User: The target is a DUF2857 domain-containing protein from Burkholderiales: MNKIPIQCPVLRRMLLAHIIEQIDGGHMDSLLRAGYSPEFLDDLRYRTTRDITNLANSPQEMWFSLSEQVISKGLHLLDMRREHAKLREYFVIHGASRRMVCAYFKLSHEEYRDLRAQLRPGGEPGGRTALPPVAVRDAIHRAWFDIQQSMSEQPCRDRIYALHQQFPELRISVLQQTIVEFAEDDELGLEIKPTTPPLQG

The starting minibinder is: SDRRVFRVTATDADGNTLTVTVRRDGRRFEIEFPPDSGLNISVARFKRPRGQDTTDEAYIRRGLEHFLMPEGRATARVTRIEDLSR

Predicted complex (target, then binder):
């Protein structure tokens, strides 16, 4: 753990004030665990503001420490959140089914509806989307096979995204319909639909 | 009736052959793979989409070649389809 010298008097004052606030707030335990004596902390607590200001302005060695591991993990989590949100919007914009979006991004039906209204304000085109010609469907199957091999450790969501990047003119729902020509929905990480017909047509 | 049975032979680029039985019931197909074929799959099921104008033979070709890809048989192509329906 590296020590970084604090050369700015303002930052030194802020650090000292923060430490005093921790003592006054009853949060001394972390300071004691860090190795500071109770006598030192008590002496610091009862110093005047003038003493603290003079100390911060003097050429005293004060340092801070940053955990590279903790900060890097935090930055990684922020990147993951950004990637998740970006990918969620991508699936909605490119016509993934409600079922896929809700399953892949853990959305309620209401959350999906609101997101789709925001991202696709004109709504969906009416009618059924026709499957592509056989030649295009075979190209999709070949690409999906290659992606399944090269990205076998990746979630289904990331594999579908990679597939759509090769066929960006097609809606993601069309890619799904093509894949299930020879596969079940559970190969896409989706629950298998019941075979019972709808009650009312 | 609307049921058919086919004997289907696939041949890979090296000349190795595999013969399977394909059963069709309406739009549903079932491929039965030989138990001594060295494949990890014993049965494959698939369904022709409604409204497609493909023949049984064309669709059997697409299906069998698809299911052979993950079995290490990506070069295999259907070379014979024999209708056994009786």
């Amino acid at each position: 753990m590296n020590k970084i010298p604090i050369q700015c008097p303002v930052l030194r004052r802020m650090l000292l004030a923060h430490i005093i606030e921790q003592i006054d707030g009853g949060h001394m335990d972390s300071l004691l665990r860090a190795g500071y004596s109770p006598e030192f902390l008590d002496d610091l607590r009862y110093r005047t503001t003038r003493d603290i200001t003079n100390l911060a302005n003097s050429p005293q060695e004060m340092w801070f420490s940053l955990s590279e591991q903790v900060i890097s993990k935090g930055l990684h989590l922020l990147d993951m959140r950004r990637e998740h949100a970006k990918l969620r919007e991508y699936f909605v914009i490119h016509g993934a089914s409600r079922r896929m979006v809700c399953a892949y991004f853990k959305l309620s039906h209401e959350e999906y509806r609101d997101l789709r209204a925001q991202l696709r304000p004109g709504g969906e085109p009416g009618g059924r989307t026709a499957l592509p010609p056989v030649a295009v469907r075979d190209a999709i199957h070949r690409a999906w096979f290659d992606i399944q091999q090269s990205m076998s450790e990746q979630p289904c969501r990331d594999r579908i995204y990679a597939l759509h990047q090769q066929f960006p003119e097609l809606r993601i729902s069309v890619l799904q319909q093509t894949i299930v020509e020879f596969a079940e929905d559970d190969e896409l990480g989706l629950e298998i639909k019941p075979t019972t017909p709808p009650l009312q047509g | 009736s609307d049921r058919r049975v086919f004997r289907v032979t696939a041949t890979d680029a090296d000349g190795n052959t595999l013969t399977v039985t394909v059963r069709r019931d309406g739009r549903r197909f079932e491929i039965e793979f030989p138990p001594d074929s060295g494949l990890n799959i014993s049965v494959a099921r698939f369904k022709r989409p409604r409204g497609q104008d493909t023949t049984d033979e064309a669709y059997i070709r697409r299906g069998l070649e698809h299911f052979l890809m993950p079995e290490g048989r990506a070069t295999a192509r259907v070379t014979r389809i024999e209708d056994l329906s009786r």

Where do they meet?

Model: The site spans a target helix bearing Val134, Arg137, Asp138, His141 and Phe145, and the target's loop residues Leu131, Glu181 and Phe182. The binder surrounds Phe182 with Phe46 from its fourth strand and Tyr59, Arg62, His66 and Phe67 from its helix. Every structure, gain, loss and neutral effect described here is a computational estimate, not a measurement.

User: Is changing the binder's Gly63 to Ala and Met69 to Arg deleterious to binding?

Model: No, it is predicted to be advantageous, and this design becomes the parent for further changes. In the binder's helix, Gly63 only grazes target Phe182, whereas alanine rests against it. Arg69 lies on target Phe145, as methionine did. The added methyl may fill a gap and steady the helix, though neither change is tested alone.

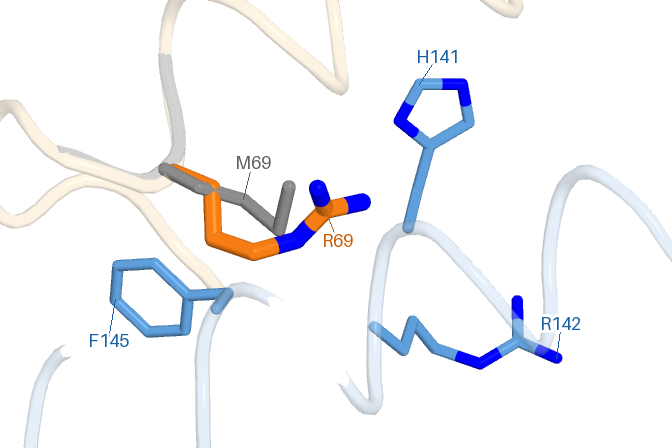
Met69 to Arg near target His141, Arg142 and Phe145, with the old binder overlaid on the new pose, the old side chain gray, the new one orange and target residues blue. Throughout, dashed lines are the polar contacts of just the one model drawn; some don't hold up in repeat predictions, and the text doesn't count them.

User: What would you expect Arg3 to Gln to do to binding strength, if anything?

Model: Probably nothing, so the parent stays. Arg3, on the binder's first strand, touches target Gln200, while glutamine finds no lasting partner. That contact appears dispensable.

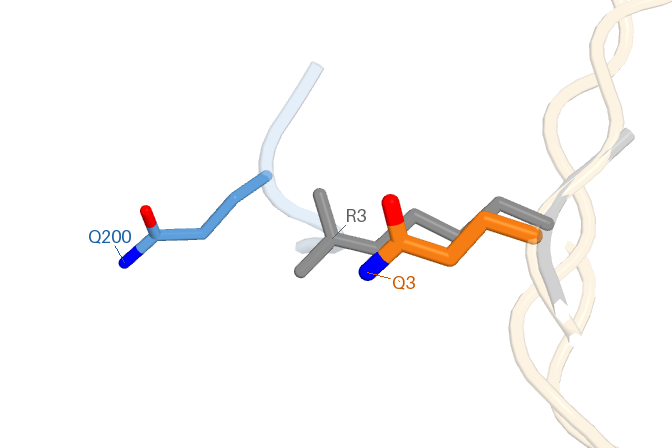
Arg3 to Gln, shown with target Gln200.

User: Relative to the parent, is a design with Arg28 to Gln, Val43 to Ile, Lys47 to Ile and Tyr59 to Phe tighter or looser?

Model: Far looser, by prediction, and it is dropped. In the parent, strand residue Arg28 lies against target Thr196 and Leu199, and helix residue Tyr59 against target Phe182. Binder Lys47 skims target Glu181, and Val43 has no regular contact. The new design cannot be placed reliably, so the responsible change is unclear.

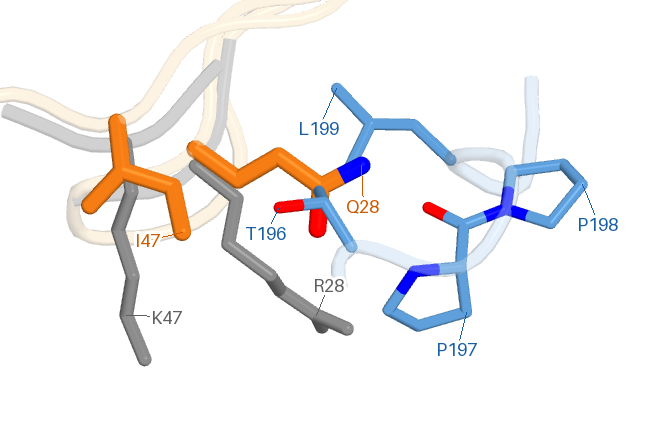
Lys47 to Ile and Arg28 to Gln, overlaid on the parent's pose, with target Thr196, Pro197, Pro198 and Leu199.

User: Does Arg3 to Met with Pro70 to Gln harm binding?

Model: No, it is computed to help, making this the parent. Binder Met3 gives up target Gln200, and Gln70 keeps proline's contact with target Phe145. The binder shifts, losing contacts from its Glu30 and Arg45 to the target's tail. These contacts do not explain the gain, though replacing proline may ease strain in the helix.

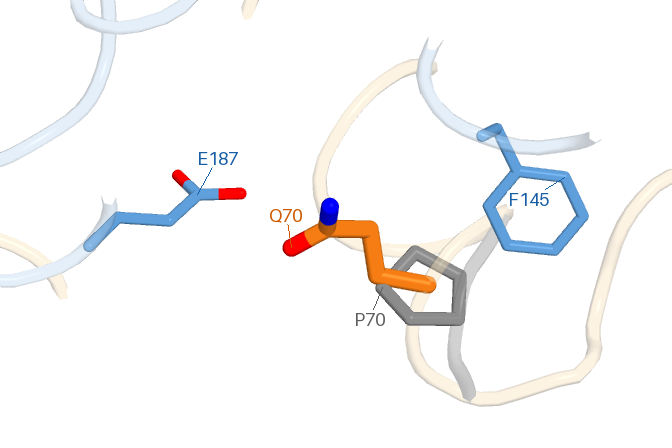
Pro70 to Gln beside target Phe145 and Glu187.

User: What effect would you expect from Ser1 to His and Ala63 to Gly?

Model: Probably weaker binding, so the parent stands. Neither residue at binder position 1 engages the target, while Gly63 loses most of alanine's contact with target Phe182. The missing methyl is the likelier cause, despite a new hydrogen bond from binder Tyr59 to target Glu181.

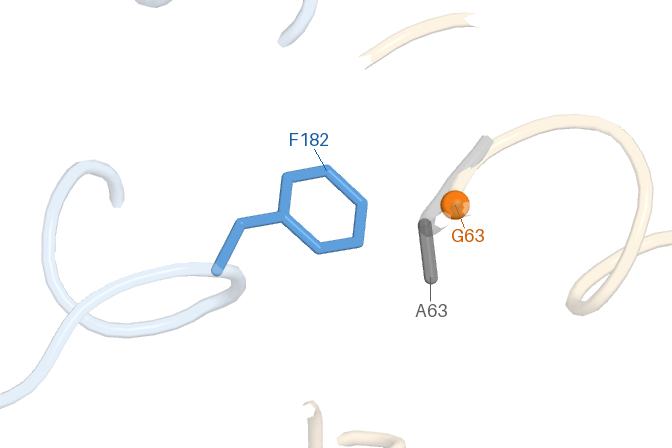
Ala63 to Gly beside target Phe182.

User: Does Phe67 to Trp make a tighter or a looser binder than the parent?

Model: Tighter, in the prediction, and it is carried forward. This helix position still rests on target Phe182, but with a shift in pose it also reaches target Ala183 and hydrogen-bonds to the Phe182 backbone. Tryptophan has a ring NH that phenylalanine lacks, which plausibly suits a loop offering both an aromatic surface and a backbone oxygen.

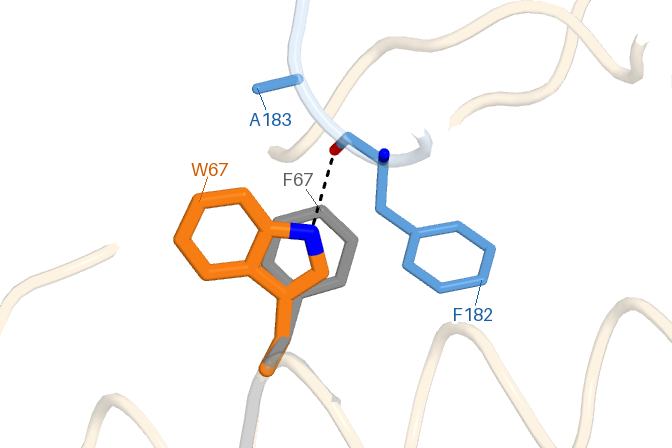
Phe67 to Trp beside target Phe182 and Ala183, with the old binder overlaid on the new pose.

User: Are Arg23 to Lys, Arg24 to Tyr, Phe29 to Glu and Arg69 to Leu deleterious together?

Model: Yes, severely so in the prediction, and the parent remains. The three strand positions lose touch with target Leu199, and Arg23's hydrogen bond to the backbone of target Gly201 disappears. Binder Leu69 meets target Arg142 as well as Phe145, and Lys47 gains a backbone bond to target Glu181, but binder Trp67 comes away from target Phe182. Putting a charge in place of Phe29 might also disturb the binder's fold.

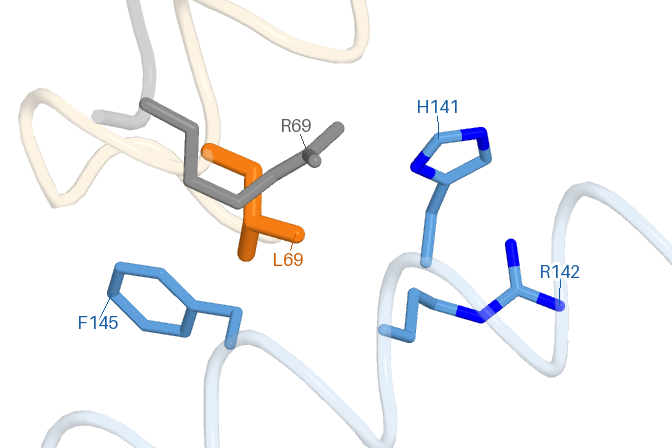
Arg69 to Leu near target His141, Arg142 and Phe145.

User: What should Arg62 to Lys do to binding strength, if anything?

Model: Probably weaken it greatly, so arginine stays. From the binder's helix, Arg62 forms salt bridges with target Asp138 and Glu181 and lies against Val134 and Phe182, despite the target's positive Arg137 nearby. Lysine keeps the charge, yet no dependable complex emerges. Arginine's longer reach and broad, flat guanidinium group are probably needed to span both acids.

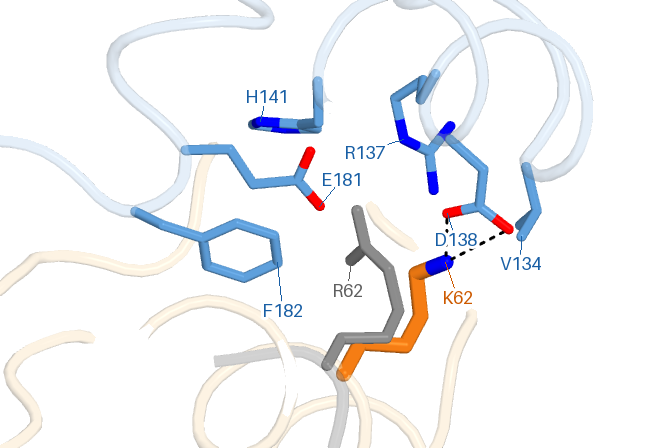
Arg62 to Lys among target Val134, Arg137, Asp138, Glu181 and Phe182.

User: With Arg45 to Lys, Phe46 to Trp, Ala63 to Ile and Gln70 to Trp, is binding tighter or looser?

Model: Much looser, as modelled, and none is kept. In the parent, strand residue Arg45 pairs backbones with target Glu184, binder Phe46 and Ala63 press on target Phe182, and binder Gln70 brushes target Phe145. Larger side chains at 46 and 63 may crowd Phe182, but the new arrangement is too uncertain to confirm that.

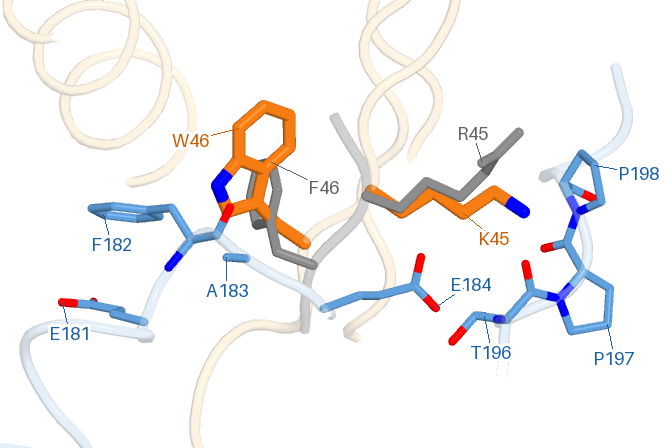
Arg45 to Lys and Phe46 to Trp, overlaid on the parent's pose, near target Glu181, Phe182, Ala183 and Glu184.

User: Is Arg23 to Phe with Arg62 to Pro detrimental?

Model: Yes, the predicted loss is large, and the parent is unchanged. No clear docking emerges. The changes remove the binder arginine that meets target Leu199 and Gly201 and the one bridging target Asp138 and Glu181. Proline may also distort the helix.

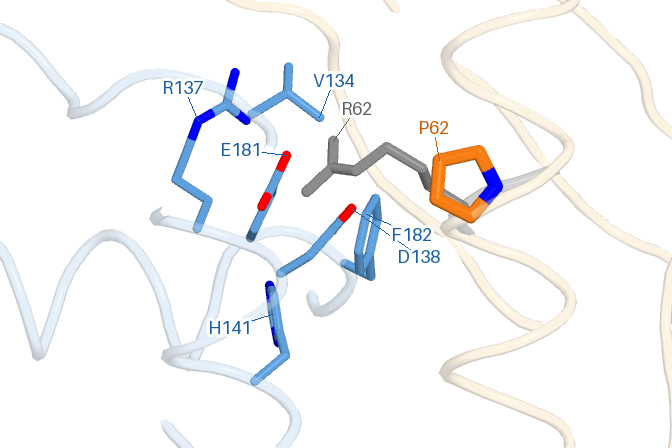
Arg62 to Pro, overlaid on the parent's pose, near target Asp138, Glu181 and Phe182.

User: What would you expect of Arg28 to Gln, Arg62 to Leu, Ala63 to Gly and Arg69 to Ala?

Model: Probably far weaker binding, so this design is set aside. It has no trustworthy placement, but leucine cannot make Arg62's salt bridges. The other changes shorten binder side chains that meet the target: Arg28 at Leu199, Ala63 at Phe182 and Arg69 at Phe145. Any of these losses could contribute.

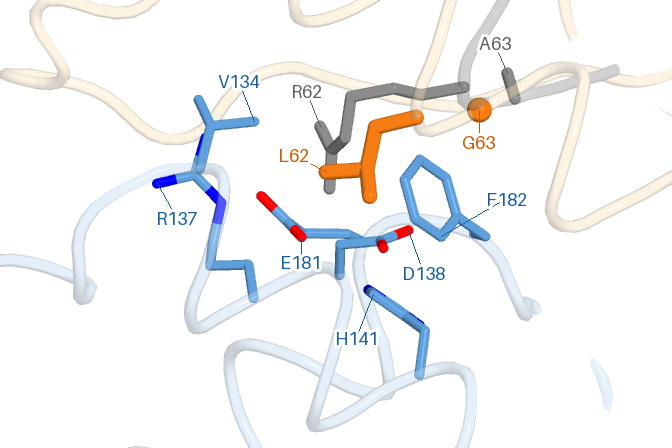
Arg62 to Leu and Ala63 to Gly near target Val134, Asp138, Glu181 and Phe182.

User: Is a design with Glu30 to Asn, Phe46 to Met, Lys47 to Glu and Arg62 to Gln tighter or looser than the parent?

Model: Far looser, by computation, and it goes no further. In the parent's strands, Glu30 meets target Leu199, Phe46 meets target Phe182 and Lys47 skims target Glu181. The new geometry is unresolved, but neutralizing Arg62 and reversing the charge at 47 would both seem ill suited to this acidic patch.

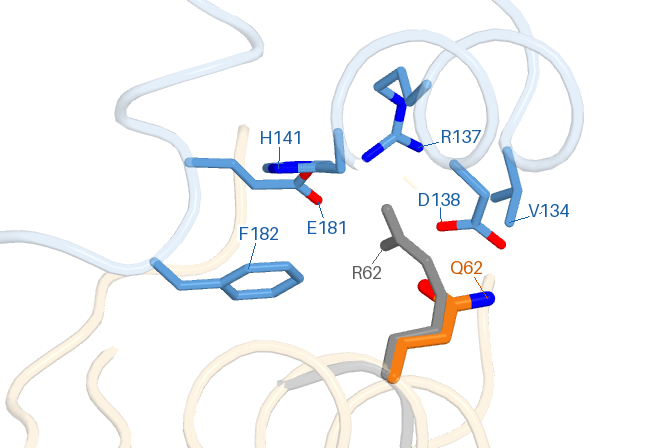
Arg62 to Gln, overlaid on the parent's pose, near target Arg137, Asp138, Glu181 and Phe182.

User: Do Phe46 to Met, Gln52 to Asp, Trp67 to His and Gln70 to Tyr impair binding?

Model: No, they are predicted to improve it, and this design becomes the parent. In a binder loop, Asp52 turns a hydrogen bond with target Arg137 into a salt bridge, although target Glu181 is close. Binder Tyr70 lies against target Phe145 and Pro194, where glutamine only brushed Phe145.

Binder Met46 and His67 both stay on target Phe182, and histidine preserves the backbone hydrogen bond while giving up target Ala183. The pose shifts, bringing binder Pro49 onto target Glu181 and binder Thr54 onto target Val134. The charge pair and the added aromatic surface are plausible contributors, but no change is isolated.

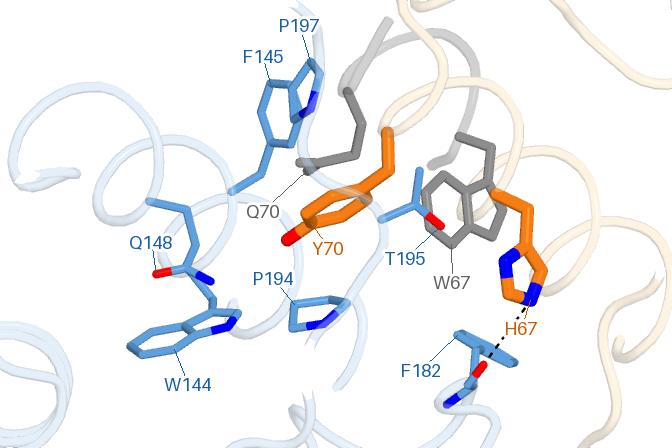
Gln70 to Tyr and Trp67 to His near target Trp144, Phe145, Phe182 and Pro194.

User: How would you expect Asp52 to Trp and Arg69 to Val to affect binding?

Model: They probably weaken it, so the parent holds. Binder Trp52 spreads over target Leu131, Arg137 and Glu181 but cannot form the salt bridge, while Val69 still touches target Phe145. As the binder moves, its Thr54 leaves target Val134 and its Tyr70 leaves target Pro194. The extra bulk apparently does not repay those losses.

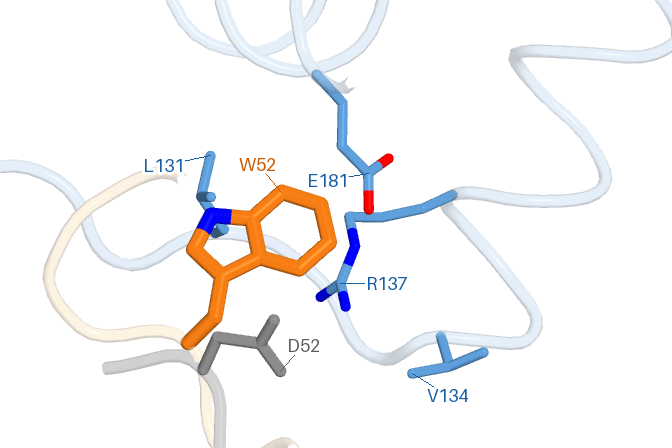
Asp52 to Trp among target Leu131, Val134, Arg137 and Glu181.

User: Do Asp52 to Glu, Arg62 to Gln, Ala63 to Glu and Glu71 to Ile give a tighter or a looser binder?

Model: A much looser one is predicted, and it is discarded. No convincing complex forms. Binder position 52 keeps its charge, and Glu71 only grazed target Thr195. Likelier causes are losing Arg62's salt bridges and putting a larger, negative side chain where Ala63 meets target Phe182.

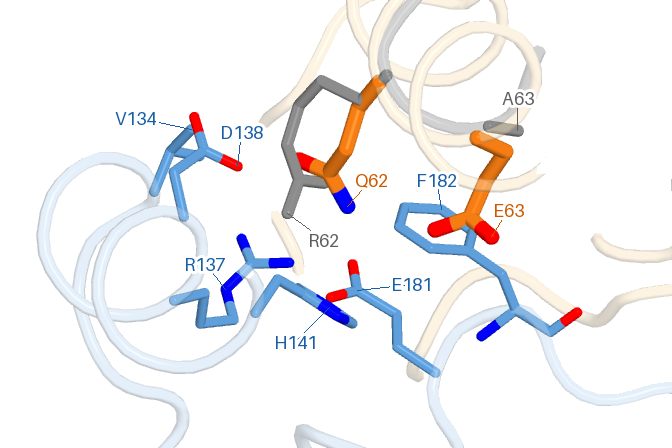
Arg62 to Gln and Ala63 to Glu, overlaid on the parent's pose, near target Asp138, Glu181 and Phe182.

User: Is Thr54 to Glu with Tyr70 to Arg deleterious?

Model: Yes, according to the prediction, so neither is retained. Binder Arg70 trades tyrosine's contacts with target Phe145 and Pro194 for a salt bridge to target Glu187. In the shifted pose, binder loop residues Glu54 and Asp53 pair with target Arg137 in place of Asp52, and binder Pro49 leaves target Leu131 and Glu181. The new charge pairs seem worth less than what they displace.

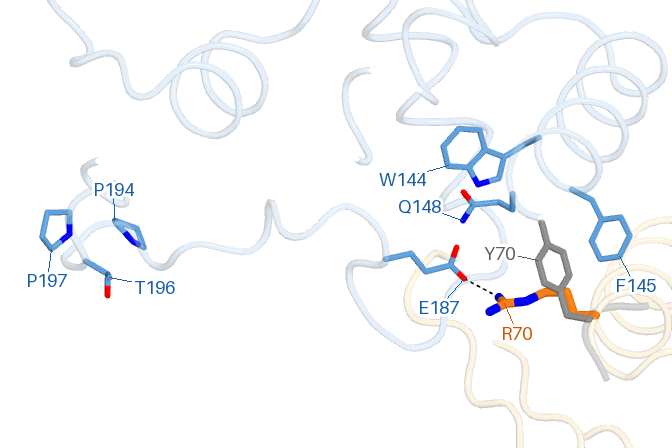
Tyr70 to Arg near target Phe145, Glu187 and Pro194.

User: What would Val43 to Tyr, Arg50 to Phe, Tyr70 to Lys and Glu71 to Leu do to binding strength?

Model: Probably reduce it, leaving the parent in place. Binder Lys70 also exchanges target Phe145 and Pro194 for Glu187, and binder His67 no longer rests against target Phe182. Binder Phe50 reaches target Arg128 and the strands gain contact with target Leu199, while binder Tyr43 and Leu71 find no steady partner. This again suggests, without isolating it, that a ring serves position 70 better than a positive charge.

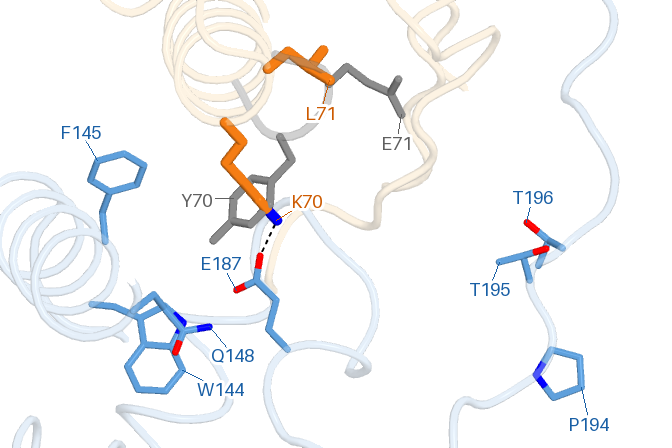
Tyr70 to Lys and Glu71 to Leu near target Phe145, Glu187, Pro194 and Thr195.

User: Compared with the parent, is a design with Gly51 to Ala, Thr54 to Leu, Ala63 to Lys and Arg69 to Lys tighter or looser?

Model: Far looser, as predicted, and it is not adopted. In the parent's loop, Gly51 skims target Leu131 and Thr54 meets target Val134; in its helix, Ala63 meets target Phe182 and Arg69 meets target Phe145. Lysine may be too large for position 63, but without a reliable structure that remains a guess.

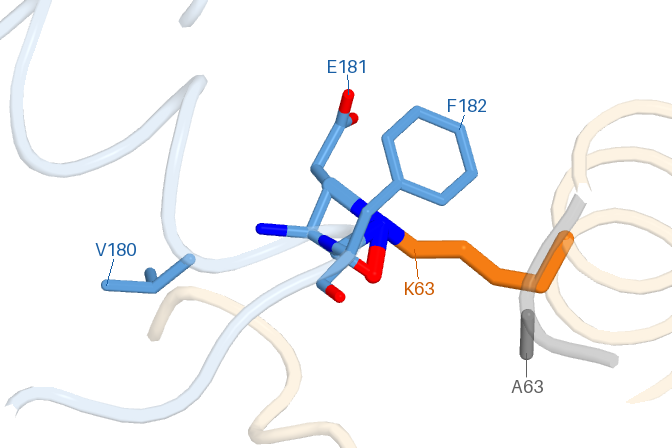
Ala63 to Lys beside target Val180, Glu181 and Phe182.

User: Which design is best overall, and what does this target want from a binder?

Model: The best carries Met3, Met46, Asp52, Ala63, His67, Arg69 and Tyr70. It is predicted to bind far better than the starting design, with a confidently modelled interface.

Its sequence is: SDMRVFRVTATDADGNTLTVTVRRDGRRFEIEFPPDSGLNISVARMKRPRGDDTTDEAYIRRALEHHLRYEGRATARVTRIEDLSR

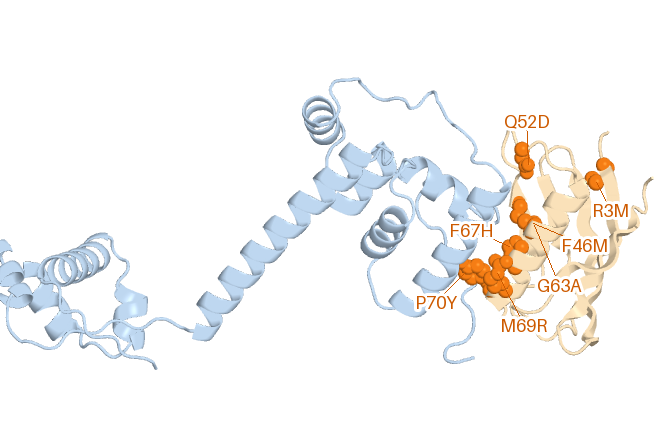
The final complex, with the target pale blue, the binder pale orange and side chains that differ from the start as orange spheres.

The predictions favor a binder that encloses target Phe182 and bridges target Asp138 and Glu181 with arginine at position 62. Every design replacing that arginine fares far worse, even with lysine as the sole change. Around Phe182, they favor a small alanine at binder position 63, nonpolar surface from Met46, the rings of Tyr59 and His66, and a ring at 67 that can donate a hydrogen bond to the target backbone, as tryptophan and histidine do.

At the edges, where the evidence comes from combined changes, they favor binder Asp52 opposite target Arg137, binder Pro49 and Thr54 against target Leu131 and Val134, and binder Arg69 and Tyr70 on target Phe145, with the tyrosine extending to Pro194. They disfavor designs with glycine, bulk or charge at 63, tryptophan at 52, or a positive charge in place of the ring at 70.